# Mutating a minibinder against a NigD-like protein

The target was a NigD-like C-terminal beta sandwich domain-containing protein from *Sunxiuqinia*.

Target sequence: MNKFSLILLLAFIWACTEKQEVPDLKIKTTGVSDYVDLNFSNADSLMNDPVKINTVKVEGDLLIVNLSYGGGCKVHTIDLARVHPWCGTPPLPPPSFEIRHNANNDFCEAWFTETLQFDISRLRESGESPVTFTFSATGYGDEHFQKELSYEFE

Starting binder sequence: HLSREDLEEMKKEMRELMKEFLEYVRKMGLDAVEEIKEGYVSMVNAMNALIKMMKEEGMEDLKEEMEEMKEAFVEEMQRLMQ

Backbone model:
């Protein structure tokens, strides 16, 4: 390790003890993801670390989610999960979606805002248009986001 | 103990790192979003640490130059990621 690598390493350590002044960064993605089905056989396959939901809406076949979270030191994954009832008596509840966030134990606190797009067209298989569904996410602290939305096709 | 020459060299190296990172962001864009988030935080933290060192050594001219570099970096990053 040369002198400059050591100096930069020490500067990095110093910066980690003073976690102010990392300005928020807004990121717009162009990708579209499918949602994941969660049932009793795979319920633990997706982590549920906190996110802040800023907006959510349906546009065409897409669920558009703008959300924020803290991080910057590890890779995060964010999935839309459709959570199926494991046990229930008719009438069954409407479809239920959750955001599932894996922060990978990232303790960094830089604040990122992302717009994500999820294809929800598989809801066409569940019946007539429109399809009313619930969208939810685990927030920071004791906060919980929940909103009823409608998917209209044809 | 850090001399003015040491801090000037660190500023020069920071500028080169910033240039290389911005070129990486321009080339990779949304194909490397996770790496870009990590690099962004690392770059800003390193700039903040250098600014603090320059302040503590009483080198206000170097501190102001680094603050301008950080502001320009943050502005360009936001332009590239939106």
């Amino acid at each position: 390790m040369n002198k400059f690598s050591l100096i930069l390493l020490l500067a990095f350590i110093w910066a980690c003890t003073e976690k102010q002044e990392v300005p928020d960064l807004k990121i717009k993605t162009t990708g579209v993801s499918d949602y994941v089905d969660l049932n009793f056989s795979n319920a633990d396959s997706l982590m549920n670390d906190p996110v802040k939901i800023n907006t959510v809406k349906v546009e065409g076949d897409l669920l558009i989610v703008n959300l924020s979270y803290g991080g910057g030191c590890k890779v995060h994954t964010i999935d839309l999960a459709r959570v199926h009832p494991w046990c229930g008596t008719p009438p069954l509840p409407p479809p239920s979606f959750e955001i599932r966030h894996n922060a990978n134990n990232d303790f960094c606190e830089a604040w990122f805002t992302e717009t994500l797009q999820f294809d929800i067209s598989r809801l066409r298989e569940s019946g007539e248009s429109p399809v009313t569904f619930t969208f939810s996410a685990t927030g920071y602290g004791d906060e919980h986001f929940q909103k009823e939305l409608s998917y209209e096709f044809e | 103990h850090l001399s003015r020459e040491d801090l000037e060299e660190m500023k020069k190296e920071m500028r080169e790192l910033m240039k290389e990172f911005l070129e990486y962001v321009r080339k990779m864009g949304l194909d490397a979003v996770e790496e870009i988030k990590e690099g962004y935080v690392s770059m800003v933290n390193a700039m903040n640490a250098l600014i603090k060192m320059m302040k503590e050594e009483g080198m206000e001219d170097l501190k102001e130059e680094m603050e301008e570099m950080k502001e320009a970096f943050v502005e360009e990053m936001q332009r590239l990621m939106q």

All structures and binding outcomes here were computed predictions, and none was checked by experiment.

## 1. Met10Gly + Lys52Ala

In the starting design, the first reference, binder Met10 in helix 1 rested against target Ile7. Binder Lys52 in helix 2 touched target Trp14 and formed a salt bridge with target Glu18. With both mutations, the binder's predicted hold on the target was about unchanged, and the reference stayed.

Ala52 still reached target Trp14, while Gly10 had no lasting contact. The lost interactions apparently contributed little.

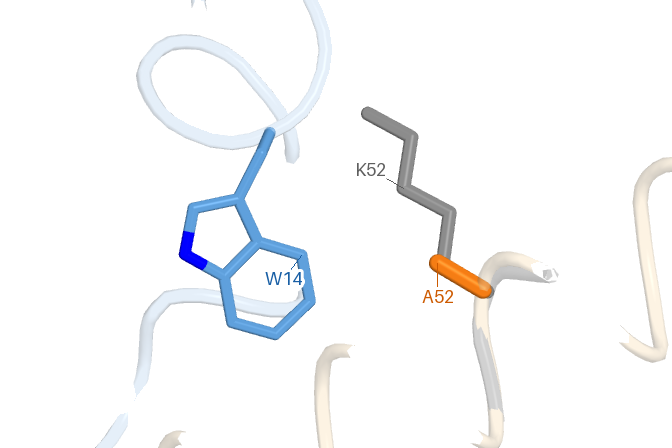
Lys52Ala beside target Trp14, with the old binder superimposed on the new pose (old side chain gray, new one orange, target residues blue). Each close-up shows one of several predicted models, with close polar atoms joined by dashes; the text counts only contacts that most of the models share.

## 2. Leu30Gln + Asn45Arg

Binder Leu30, in the loop before helix 2, lay against target Thr29, while Asn45 in that helix grazed target Ala11, Ala15 and Val22. This variant was predicted to bind the target better and became the reference.

Gln30 kept the packing and hydrogen-bonded to the backbone of target Lys28 and Thr30, which a leucine side chain cannot do. Arg45 only brushed target Val22, Cys73 and Cys108. The hydrogen bonds offered a plausible explanation, although neither mutation was isolated.

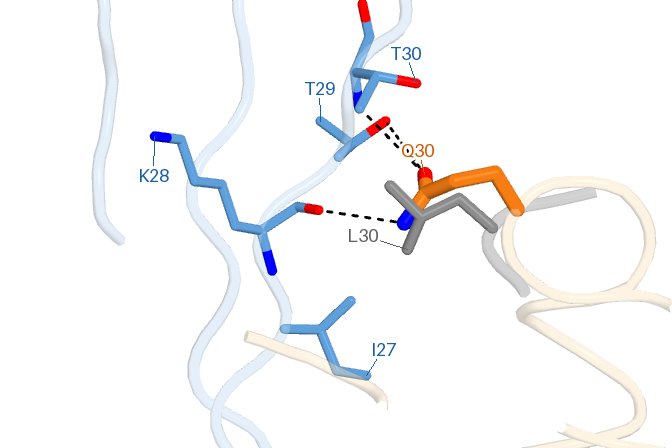
Leu30Gln beside target Ile27, Lys28, Thr29 and Thr30.

## 3. Glu34Val

Binder Glu34 in helix 2 touched target Val75 and hydrogen-bonded to the backbone of target His76, close to the like charge of target Glu114. The mutation's computed effect on binding was unfavorable, and it was dropped.

Valine kept only the contact with target Val75. Losing the hydrogen bond probably outweighed any relief from charge repulsion.

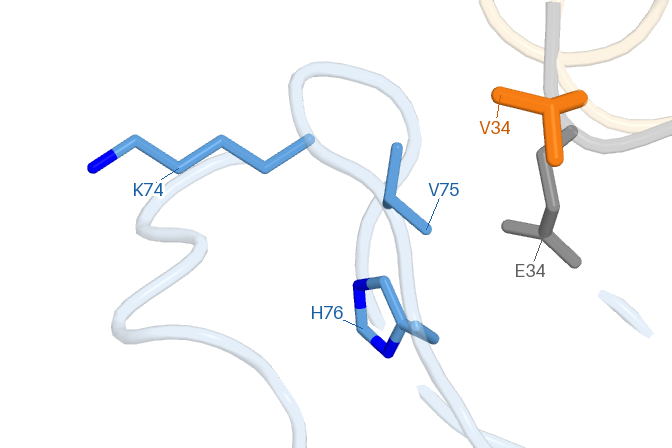
Glu34Val with target Lys74, Val75 and His76.

## 4. Arg45Gly

Binder Arg45 made only glancing contact with target Val22, Cys73 and Cys108. By prediction, the Arg45Gly variant probably bound about as strongly as the reference, which was retained.

Glycine just grazed target Gln20. The arginine side chain thus seemed dispensable, pointing indirectly to binder Gln30 as the source of the gain in variant 2.

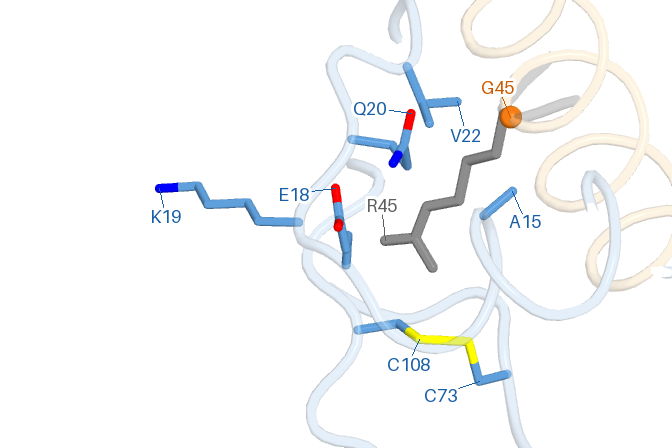
Arg45Gly near target Gln20, Val22, Cys73 and Cys108.

## 5. Met53Val

Binder Met53 in helix 2 leaned on target Trp14. Predicted affinity after Met53Val stood roughly level with that of the reference, so methionine stayed.

The shorter valine made no persistent contact. As in variant 1, an interaction with the target's N-terminal helix appeared expendable.

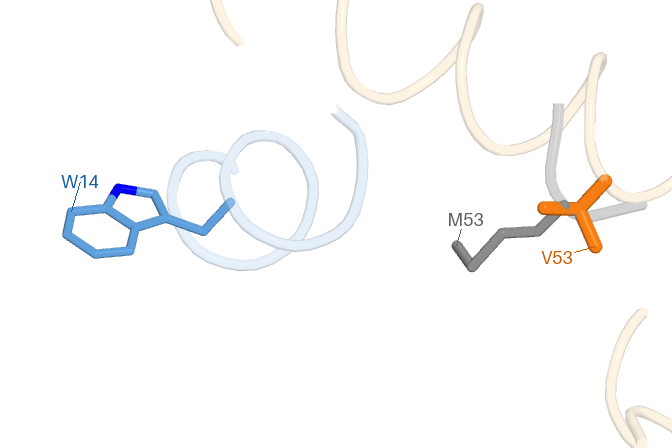
Met53Val next to target Trp14.

## 6. Arg45Tyr

An aromatic ring replaced binder Arg45, which skimmed target Val22, Cys73 and Cys108. The modeled complex suggested that Arg45Tyr left binding about the same, and the reference stood.

Tyrosine settled against target Ala15, Gln20 and Val22, and binder Lys52 gained contact with target Trp14. Extra packing in this region did not seem to add strength.

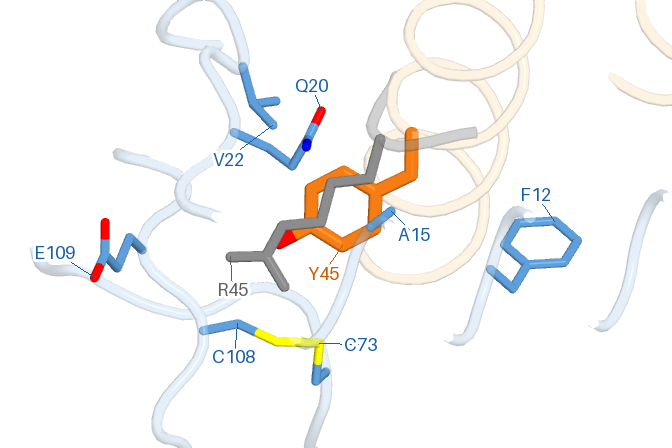
Arg45Tyr among target residues including Ala15, Gln20 and Val22.

## 7. Gln78Arg

Binder Gln78 in helix 3 lay against target Lys26 and hydrogen-bonded to its backbone. With Gln78Arg, the binder's predicted hold loosened sharply, and the mutation was discarded.

The variant could not be placed reliably on the target, so its contacts were unknown. Glutamine's amide can both donate and accept hydrogen bonds, which may have suited the target strand better than the longer, charged arginine.

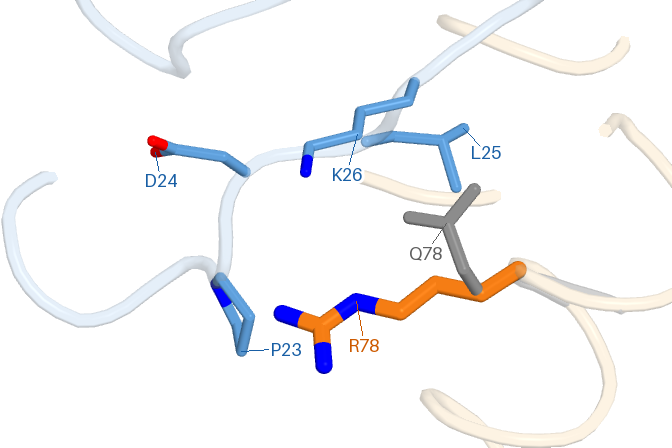
Gln78Arg superimposed on the earlier design's pose, near target Pro23, Asp24, Leu25 and Lys26.

## 8. Glu34Asp + Gln78Tyr

Binder Glu34 and Gln78 hydrogen-bonded to the target backbone at His76 and Lys26, respectively. Changing both gave a variant predicted to bind far worse, and neither mutation was kept.

No dependable binding arrangement emerged. Aspartate may have been too short, or tyrosine too bulky, to preserve those bonds, but their effects could not be separated.

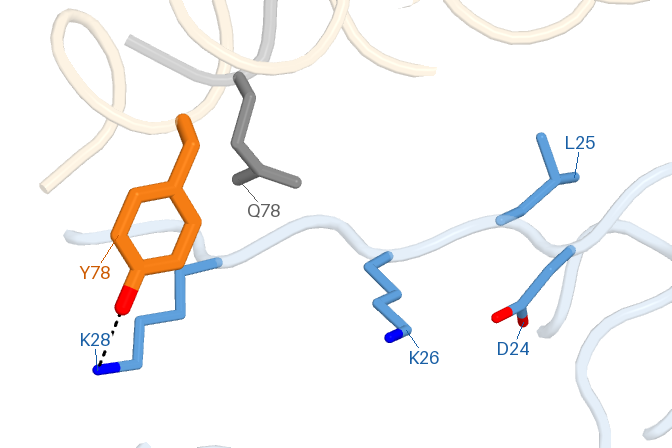
Gln78Tyr with target Asp24, Leu25, Lys26 and Lys28.

## 9. Glu13Arg

Binder Glu13 in helix 1 had no regular partner on the target. The computed effect of reversing its charge was essentially null, leaving the reference in place.

Arginine found no partner either, suggesting that this position lay outside the working interface.

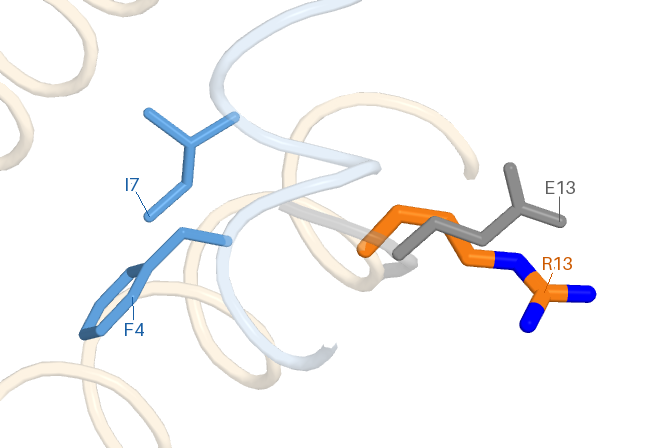
Glu13Arg with target Phe4 and Ile7.

## 10. Gln78Glu

This mutation put an acid in place of the binder amide that bonded to the backbone of target Lys26. By prediction, the variant probably bound much less strongly, and it was set aside.

Glu78 lost that bond and only brushed target Asp24 and Leu25, although binder Lys52 gained contact with target Trp14. Since glutamate is nearly glutamine's shape, the likely cause was its lack of a side-chain hydrogen-bond donor, or its charge near target Asp24.

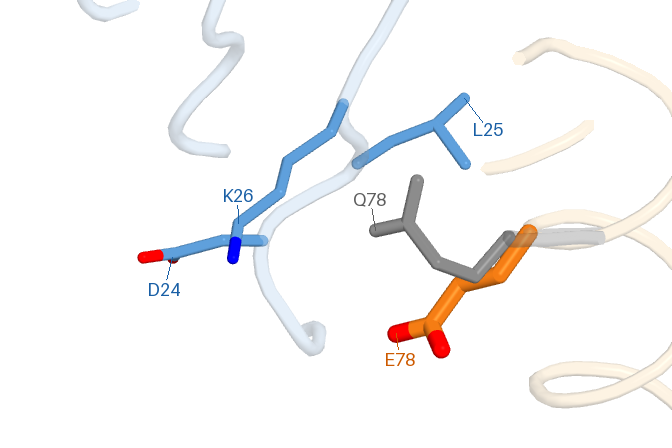
Gln78Glu beside target Asp24, Leu25 and Lys26.

## 11. Glu13Gln + Arg45Glu

Binder Glu13 had no stable contact, and binder Arg45 lightly touched target Val22, Cys73 and Cys108. Predicted affinity after these mutations stood far below that of the reference, which remained.

There was no trustworthy pose to explain the loss. Both positions had tolerated other substitutions, so a negative charge at binder position 45 was one possible cause, though it was never tested alone.

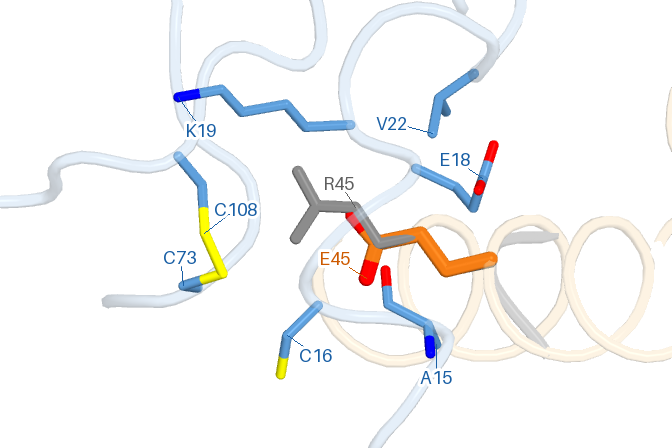
Arg45Glu superimposed on the earlier design's pose, near target Glu18, Val22, Cys73 and Cys108.

## 12. Glu13Ser + Glu34Arg

Binder Glu13 lacked a steady partner, whereas binder Glu34 engaged target Val75 and the backbone of target His76. The modeled complex suggested that this pair greatly loosened binding, and it was rejected.

Ser13 remained unengaged. Arg34 touched target Val75 but lost the hydrogen bond and formed no salt bridge with target Glu114. Although not isolated, this echoed variant 3: the position seemed to need a hydrogen-bond acceptor.

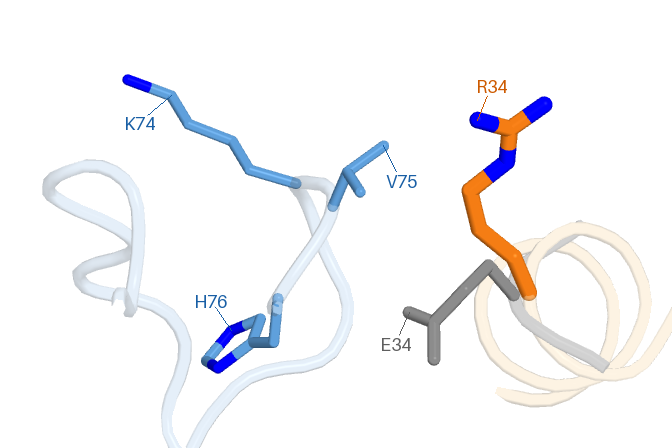
Glu34Arg against target Lys74, Val75 and His76.

## 13. Arg79Glu

Binder Arg79 in helix 3 made no sustained contact with the target. With Arg79Glu, the binder's predicted hold tightened, and this variant became the reference.

Glu79 made no sustained contact either, so the contacts did not explain the gain. A longer-range electrostatic effect was one possibility.

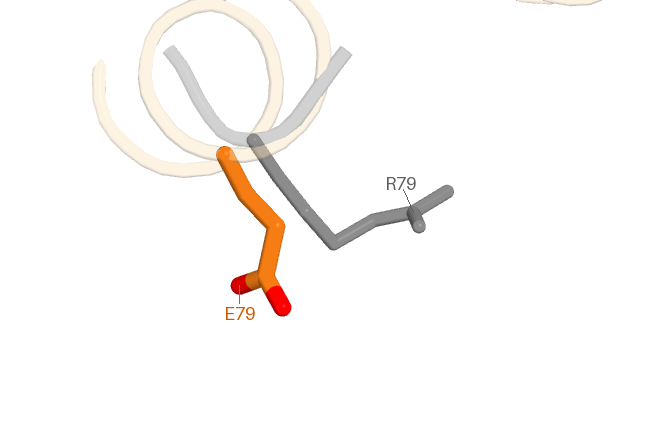
Arg79Glu, with no target residue close enough to be drawn.

## 14. Val44Met + Gln78Arg

Binder Val44 in helix 2 rested on target Val22, and binder Gln78 held target Lys26. The double variant was predicted to bind much worse and was not carried forward.

Met44 touched target Val22 and Pro23. Arg78 bonded to the target backbone at Asp24 instead of Lys26, and binder Gln30 lost its bond to target Thr30. Given variant 7, Gln78Arg could have accounted for the loss, leaving methionine's effect unknown.

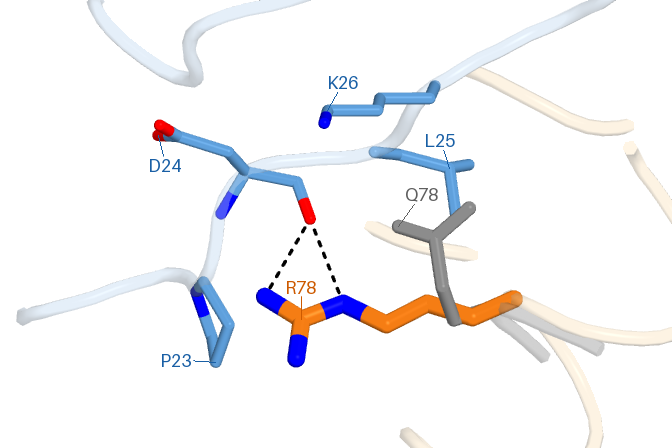
Gln78Arg alongside target Pro23, Asp24, Leu25 and Lys26.

## 15. Ala49Leu + Met77Tyr

In the reference, binder Ala49 in helix 2 had no consistent contact, while binder Met77 in helix 3 lay against target Leu25. The computed effect of enlarging both was strongly unfavorable, so neither change was kept.

The binder's placement became uncertain. Either larger side chain might have crowded the interface, but there were no reliable contacts to judge by.

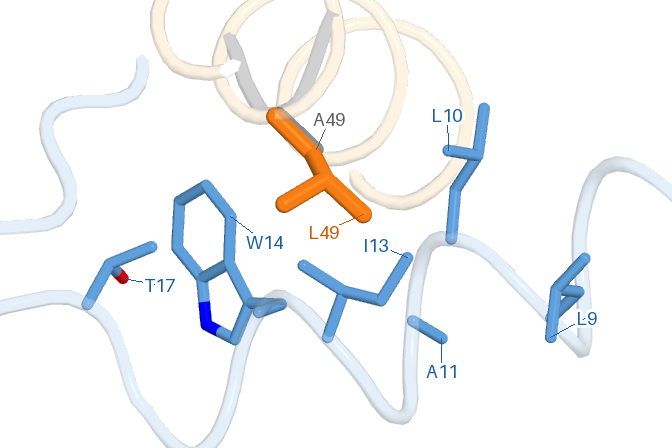
Ala49Leu superimposed on the earlier design's pose, near target Leu10, Ala11 and Trp14.

## 16. Lys19Asn + Glu38Ile

Binder Lys19 in helix 1 had no lasting contact, and binder Glu38 in helix 2 sat against target Cys73 and Lys74. By prediction, this variant probably bound more strongly, and it became the reference.

Asn19 stayed unengaged, while Ile38 met the same target residues as glutamate had. A branched hydrophobic side chain may have suited the cysteine and the nonpolar part of the lysine better, although the gain belonged to the pair.

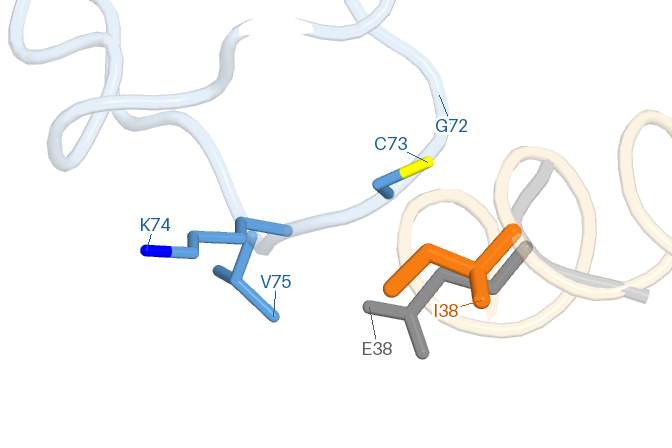
Glu38Ile with target Gly72, Cys73, Lys74 and Val75.

## 17. Ile38Leu + Val41Ala

Binder Ile38 touched target Cys73 and Lys74, and Val41, a helical turn away, nestled among target Val22, Gly72 and Phe112. Predicted affinity after these mutations stood far below that of the reference, which was kept.

Leu38 retained its partners and added target Gly72, the only residue Ala41 still reached. Binder Lys37 gained packing against target Glu114, but binder Glu34 lost its bond to target His76, and binder Gln78 let go of target Lys26. Altered central packing may have shifted the whole binder.

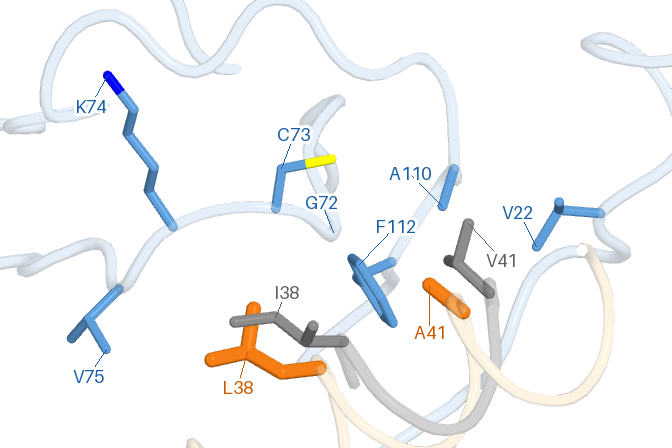
Ile38Leu + Val41Ala near target Val22, Gly72, Cys73, Lys74 and Phe112.

## 18. Ile38Glu + Arg45Leu

Binder Ile38 lay on target Cys73 and Lys74, while binder Arg45 grazed target Trp14, Val22, Cys73 and Cys108. The modeled complex suggested that the two mutations greatly loosened binding, and both were dropped.

Glu38 kept only target Cys73. Leu45 packed against target Gln20 and Val22, and binder Val44 gained target Pro23. The result fitted a preference for isoleucine over glutamate at binder position 38, though Leu45 may have shared responsibility.

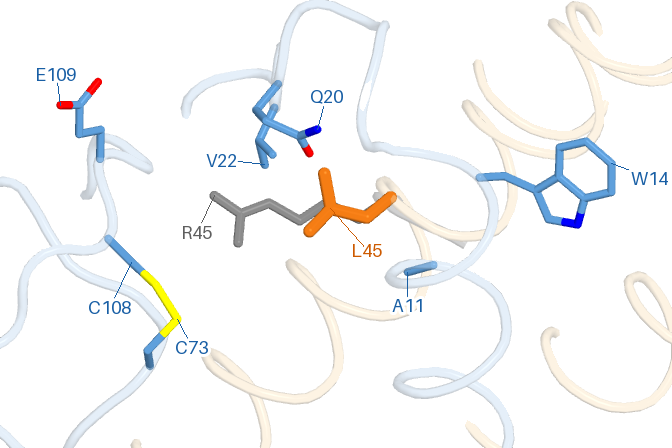
Arg45Leu near target Gln20, Val22, Cys73 and Cys108.

## 19. Leu17Val + Arg45Gln

Binder Leu17 in helix 1 touched target Ile7, and binder Arg45 skimmed target Trp14, Val22, Cys73 and Cys108. With these mutations, the predicted hold was about unchanged, and the reference stayed.

Val17 had no steady contact, and Gln45 only brushed target Val22. Both positions appeared peripheral.

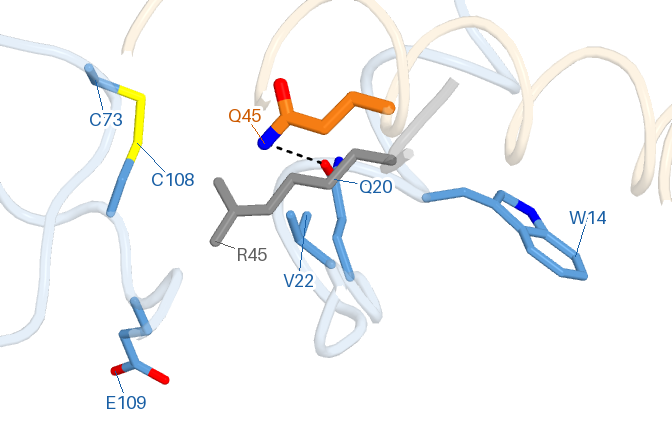
Arg45Gln near target Trp14, Val22, Cys73 and Cys108.

## What the target wanted from a binder

The best design was variant 16, carrying Lys19Asn + Leu30Gln + Glu38Ile + Asn45Arg + Arg79Glu. It was predicted to bind far better than the starting design, with a confidently modeled interface.

Final binder sequence: HLSREDLEEMKKEMRELMNEFLEYVRKMGQDAVEEIKIGYVSMVRAMNALIKMMKEEGMEDLKEEMEEMKEAFVEEMQELMQ

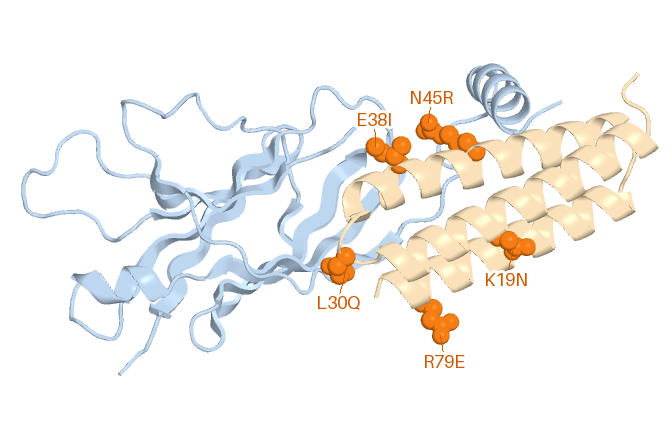
The final complex, with the target pale blue, the binder pale orange and side chains that differ from the start as orange spheres.

The predictions favored polar side chains that hydrogen-bonded to the target's backbone: binder Gln78 to target Lys26, binder Glu34 to target His76 and, on less direct evidence, binder Gln30 to target Lys28 and Thr30. They also favored branched hydrophobic residues, binder Ile38 and Val41, against the target surface formed by Val22, Gly72 to Lys74 and Phe112, although these positions changed only in double variants.

Binder Val33, Tyr40, Val44, Val74, Met77 and Met81 supplied further nonpolar packing along target Val22 to Ile27, and binder Lys37 bonded to target Tyr69 and Glu114. None of these was tested alone.

The predictions argued against replacing binder Gln78 or Glu34, even to remove an apparent charge conflict. More tentatively, they disfavored shrinking binder Val41, placing glutamate at binder position 38 or 45, and enlarging binder positions 49 and 77 together. Contacts with the target's N-terminal helix seemed to matter little.